User: The target is a Thaicobrin-like protein: MMKQFRDSLLPGSQLQKANVTLDPMTANPCLFLSEDRKSVRYEFRWQDLHDNPERFNNQLYVLGCEGFRAGRHYWEVTVGSEGNWAVGVARKSVRRKGFVEWITKEGIWALGRWRSKYRASNLSVETCLSLSEKLRRIQVSLNYEGGQVSFHDADTGSHLYTFSGASFSGETLLPFFHVAGRGPITISP

The starting minibinder is: MTKEEKKIYGLAAAVLDNMGDDPNSPENKEIQRQLSDLEKLAKKGSDELQKKFKEFKEYYKSLN

Expert: All structures and binding changes here are computed by a model, not measured.

User: What is the predicted effect of K7L+Q34I on binding?

Expert: Strongly negative. In the starting binder, Lys7 in helix 1 rests against target Trp46, and Gln34 in helix 2 against target Phe44. With both replaced by branched hydrophobic residues, the model cannot place the binder reliably, and neither mutation can be blamed alone.

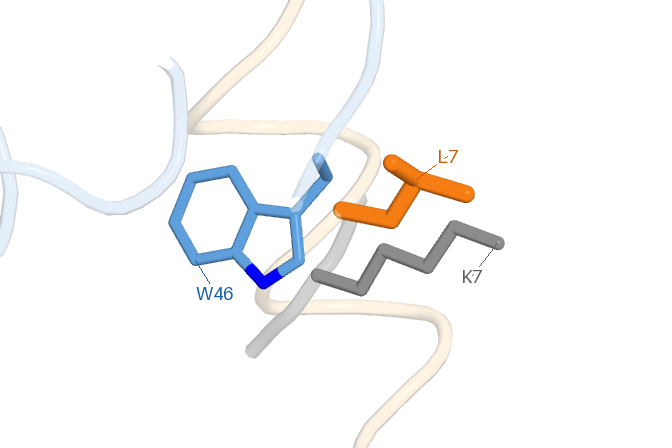
K7L beside target Trp46, with the old side chain gray, the new one orange and the target blue. Dashes in these pictures mark polar contacts in a single prediction; the text goes by what most predictions agree on, which may be fewer bonds.

User: Is binding expected to rise after L16E?

Expert: No, it falls sharply in the model. Leu16, in helix 1, has no stable target contact, and glutamate only grazes target Trp114. Binder Ala14 gains target Tyr42, but binder Phe56 and Tyr59 leave target Phe99, and Tyr59 loses its hydrogen bond to target Glu101. The glutamate seems to offer little in return.

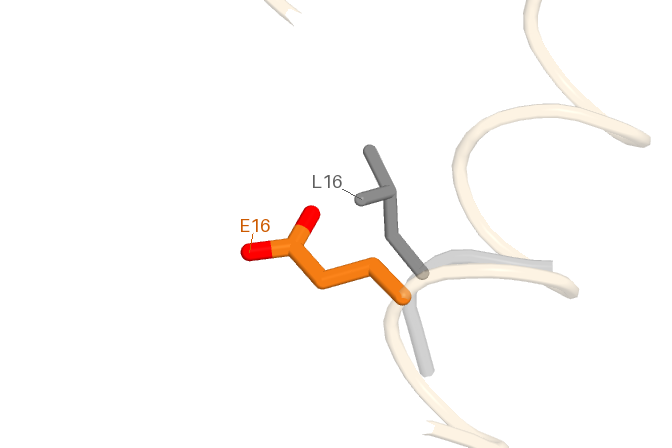
L16E, with no target residue near enough to draw.

User: Would L38K make the binder hold on more firmly?

Expert: No, the predicted hold is much weaker. Leu38 in helix 2 lies against target Phe44, while the lysine variant has no dependable binding arrangement. A charged side chain probably suits this aromatic surface poorly.

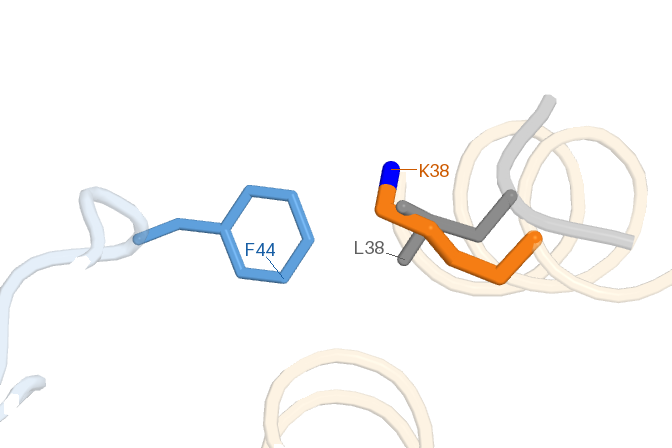
L38K beside target Phe44.

User: Does G10F+L16E retain, exceed or fall short of the current lead's predicted binding?

Expert: It falls far short of the current lead, still the starting design. Gly10 in helix 1 just brushes target Trp46 and Asn57, and Leu16 has no steady partner. The variant cannot be positioned with confidence. Phenylalanine may crowd the site, but L16E is already damaging alone.

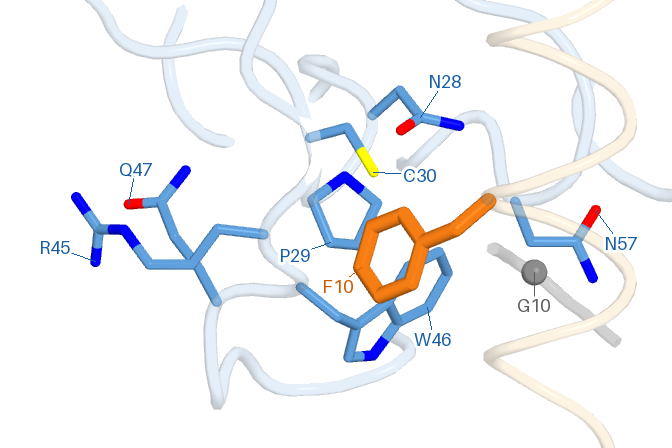
G10F laid onto the earlier design's pose, among target residues including Pro29, Trp46 and Asn57.

User: How does D21M affect modelled binding?

Expert: Negatively. Asp21, in the loop after helix 1, sits against target Arg115, whereas methionine meets target Gly83 instead. Losing a negative charge beside the arginine is a plausible cost.

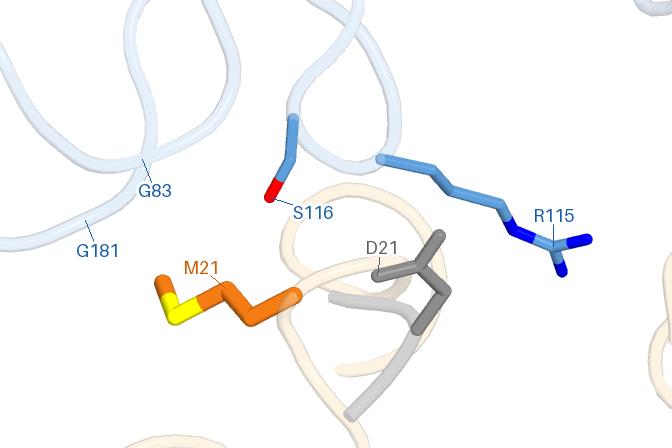
D21M with target Gly83, Arg115, Ser116 and Gly181.

User: Does binding go up with A14Y+D17Q?

Expert: No, it is predicted to drop steeply. In helix 1, Ala14 and Asp17 both touch target Leu60. Asp17 also hydrogen-bonds to that residue's backbone and, through its own backbone, to target Asn84. No trustworthy complex emerges for the variant. Tyrosine may be too bulky, but this pair cannot separate the two effects.

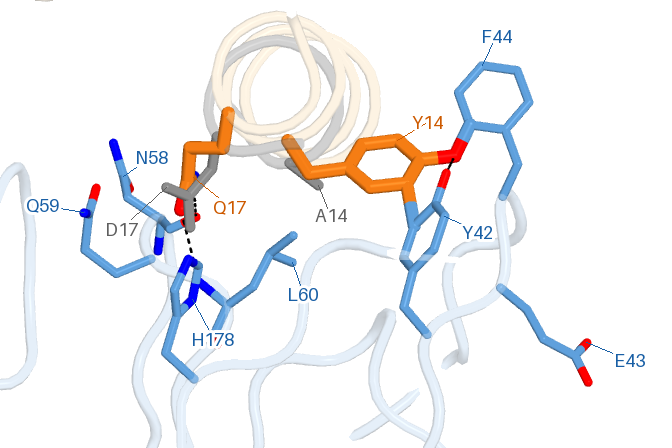
A14Y+D17Q with target residues including Tyr42, Asn58, Leu60 and His178.

User: With A13E, would the grip be firmer?

Expert: No, it is computed to be looser. Ala13 in helix 1 contacts target Asn58, and glutamate keeps that contact while adding a hydrogen bond. Binder Ala14 gains target Tyr42 and binder Asp21 bonds to target Ser116, but the backbone of binder Met19 loses its bond to target Asn84. The gains may not repay the cost of partly burying a charge.

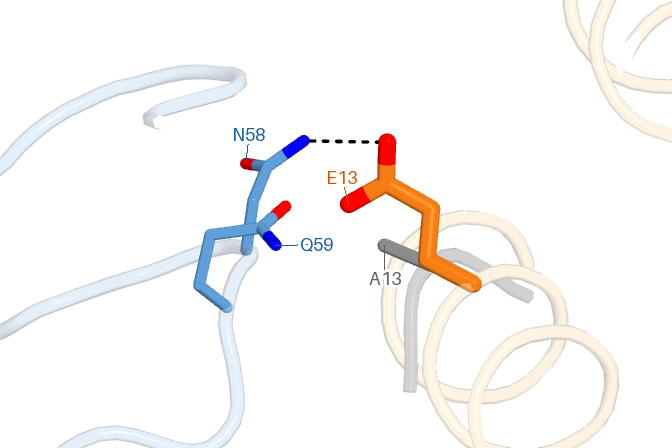
A13E beside target Asn58 and Gln59.

User: How does L16R compare with the current lead?

Expert: It retains about the same predicted binding and is not carried forward. Unlike leucine, arginine reaches the target, hydrogen-bonding to its Asn58 and Gln59 and lying against its Phe99. As with L16E, binder Ala14 gains target Tyr42 while helix 3 loses target Phe99 and Glu101. Here the new contacts may balance the loss.

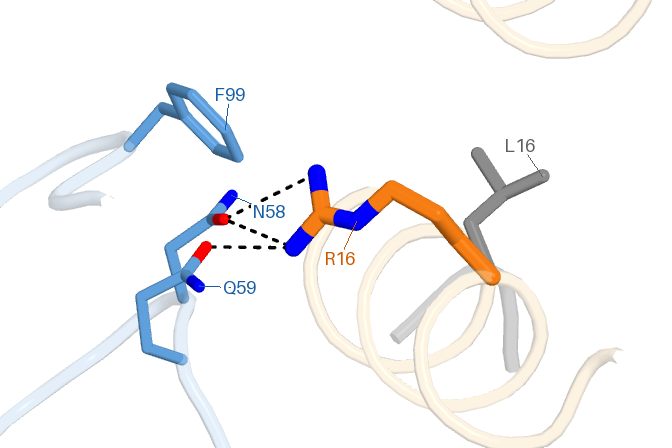
L16R with target Asn58, Gln59 and Phe99.

User: What effect is I31Y predicted to have?

Expert: A strongly positive one, making this variant the current lead. Ile31 in helix 2 has no lasting target contact, and tyrosine only skims target Gly181. Binder Leu11 gains target Arg45, while binder Tyr59 loses its hydrogen bond to target Glu101. These small shifts do not explain so large a gain.

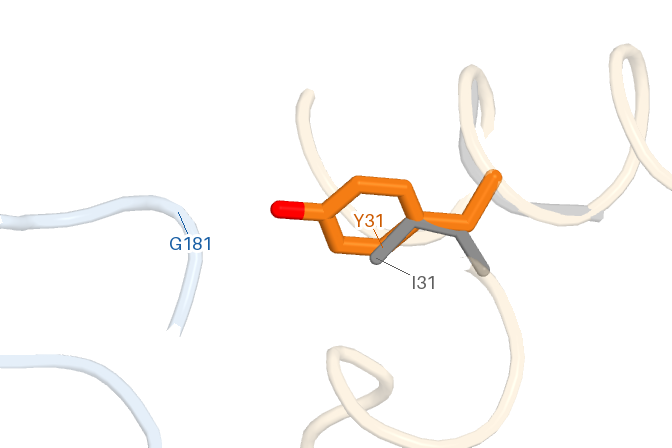
I31Y near target Gly181.

User: Does computed binding rise when G10K+N18A is added?

Expert: No, it falls a long way. In helix 1, Lys10 leans on target Trp46, which glycine hardly reached. Ala18 keeps Asn18's contacts with target Tyr42 and Ala180 but cannot make its hydrogen bond to the backbone of target Gly181. Binder Tyr31 gains target Tyr42, yet binder Lys3 loses its salt bridge to target Asp48, and binder Leu11 loses target Arg45. Either mutation, or both, could be responsible.

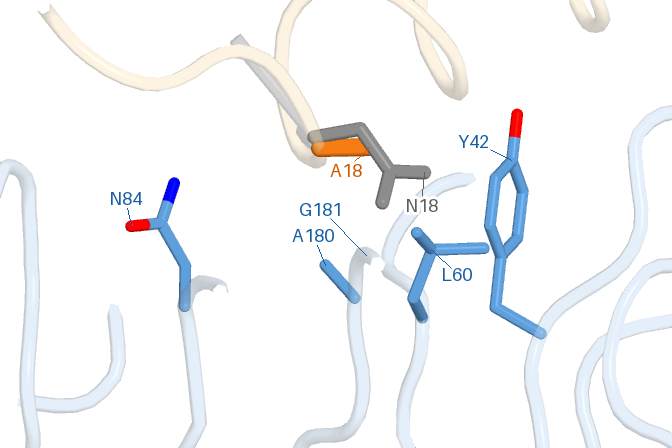
N18A with target Tyr42, Leu60, Asn84, Ala180 and Gly181.

User: Would the binder hold more tightly with L11F?

Expert: No, far less tightly, the model predicts. Leu11 in helix 1 nestles against target Phe44, Arg45 and Trp46, and phenylalanine keeps these while adding target Cys30. Binder Tyr9 and Tyr59 gain target Asn58 and Glu101, respectively, but binder Ala13 loses target Phe99, and binder Asp17 loses its packing and hydrogen bond with target Leu60. The rigid ring may push the helix out of position.

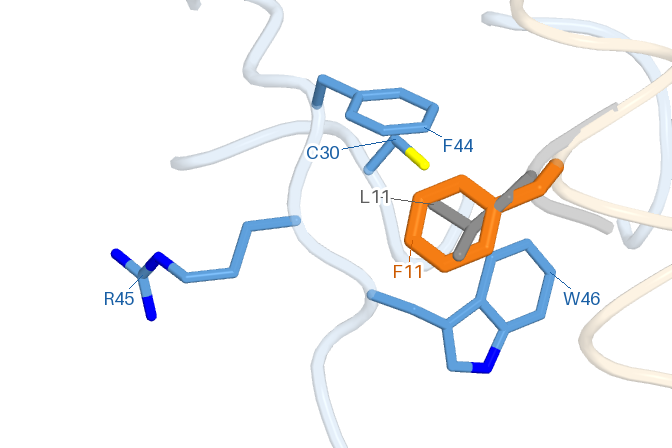
L11F with target Cys30, Phe44, Arg45 and Trp46.

User: Does G10V match, exceed or fall short of the current lead?

Expert: Its predicted binding falls short. Where glycine made only glancing contact, valine presses on target Pro29 and Trp46, and binder Lys3 gains packing against target Trp46 and Asp48. Added contact need not mean better fit: the helix may pass too close here to carry a side chain comfortably.

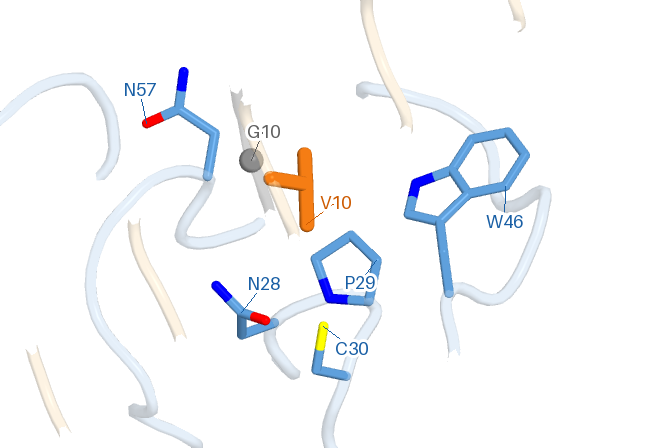
G10V with target Asn28, Pro29, Cys30, Trp46 and Asn57.

User: What is the modelled effect of L11M?

Expert: Neutral, so Leu11 stays. Methionine covers the same target Phe44, Arg45 and Trp46, and binder Leu63 picks up target Trp114. A flexible hydrophobic chain can probably adapt to this site more easily than phenylalanine's ring.

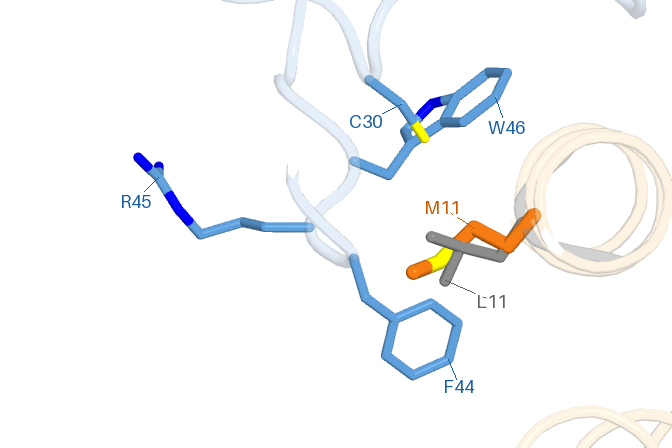
L11M with target Cys30, Phe44, Arg45 and Trp46.

User: Does binding increase after D17Q?

Expert: Yes, predicted binding rises, and D17Q joins I31Y in the current lead. Glutamine keeps aspartate's hydrogen bonds with target Leu60 and Asn84. It gives up one to target His178, though still touching it, and adds one to the backbone of target Asn58, plus packing on target Gln59. A longer, neutral amide can donate hydrogen bonds as well as accept them, which may suit this stretch of backbone. That points to A14Y as the problem in A14Y+D17Q, although that variant also lacked Tyr31.

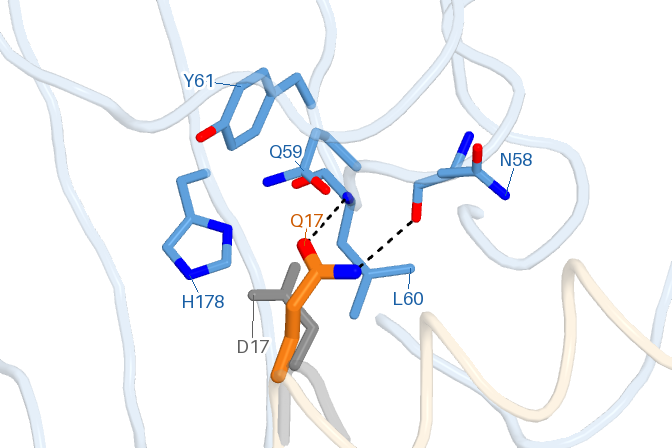
D17Q with target Asn58, Gln59, Leu60, Tyr61 and His178.

User: Would A13V+F56A give a firmer hold?

Expert: Yes, a firmer hold is predicted, and both mutations enter the current lead. Val13 keeps alanine's contacts with target Asn58 and Phe99, while Ala56 in helix 3 scarcely reaches the Phe99 ring that phenylalanine rested on. Binder Tyr9 and Tyr60 gain hydrogen bonds to target Asn58 and Gln59, respectively, and binder Tyr59 settles against target Glu101. Binder Gln17 loses target His178, and binder Met19 its backbone bond to target Asn84. The pair may redistribute bulk around Phe99, but neither can be credited alone.

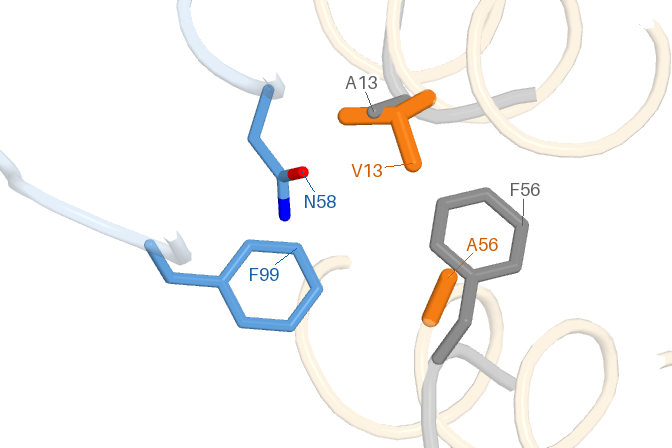
A13V+F56A with target Asn58 and Phe99.

User: Where does M19I stand against the current lead?

Expert: It roughly matches it in computed binding and is not kept. Either side chain at this loop position only brushes target Asn84 and Arg115, so little seems to be at stake.

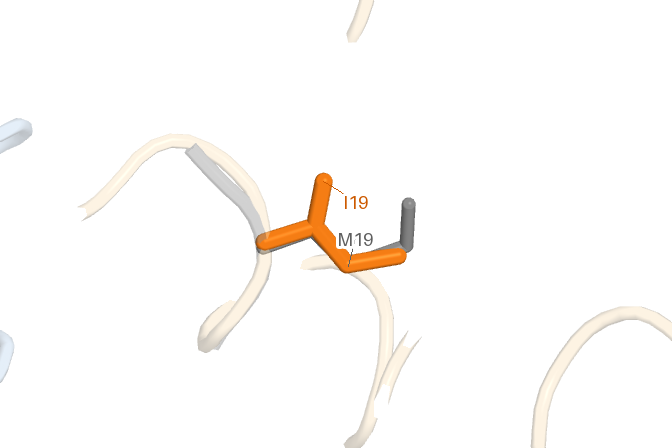
M19I, with no target residue close enough to show.

User: What does K7V do to predicted binding?

Expert: The effect is neutral, and Lys7 remains. Valine rests on target Trp46 as lysine does, though binder Tyr9 loses its hydrogen bond to target Asn58. The contact with Trp46 probably relies more on lysine's carbon chain than on its charge.

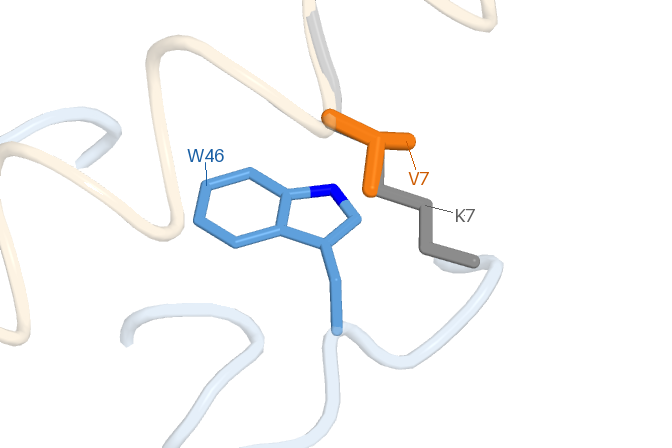
K7V beside target Trp46.

User: Which design is best overall, and what does this target want from a binder?

Expert: The best carries A13V+D17Q+I31Y+F56A and is predicted to bind far better than the start, with a confidently modelled interface: MTKEEKKIYGLAVAVLQNMGDDPNSPENKEYQRQLSDLEKLAKKGSDELQKKFKEAKEYYKSLN

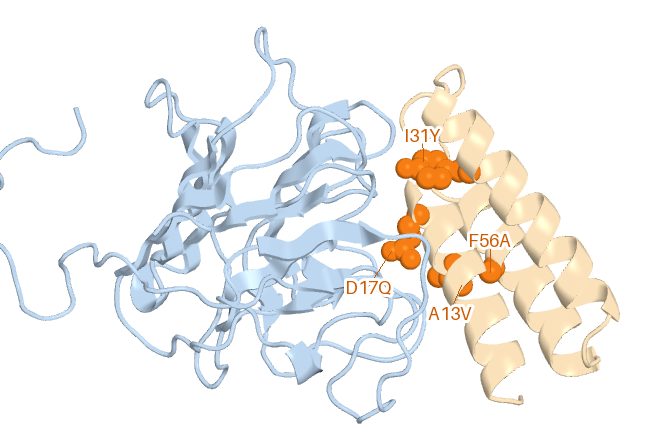
The final complex, with the target pale blue, the binder pale orange and the side chains of A13V+D17Q+I31Y+F56A as orange spheres.

The predictions favor a close-fitting helix 1, supported by the other two helices. The target's aromatic patch at Phe44 and Trp46 suits moderately sized hydrophobic side chains: leucine or methionine at binder position 11, leucine at 38, and lysine or valine at 7. Near target Asn58 and Phe99, valine at 13 is favored together with alanine at 56. Tyrosine at 31 gives the largest predicted gain, for reasons the contacts leave unclear.

The target's backbone calls for polar partners, with binder Gln17 bonding to target Asn58 and Leu60, and binder Asn18 to target Gly181. In the final model, binder Lys3 and Asp21 form salt bridges to target Asp48 and Arg113, respectively, while binder Tyr59 and Tyr60 cover target Phe99.

In the binder, the predictions disfavor glutamate at 13 or 16, lysine at 38, methionine at 21 and phenylalanine at 11. They support keeping glycine at 10 and, less directly, a small residue at 14.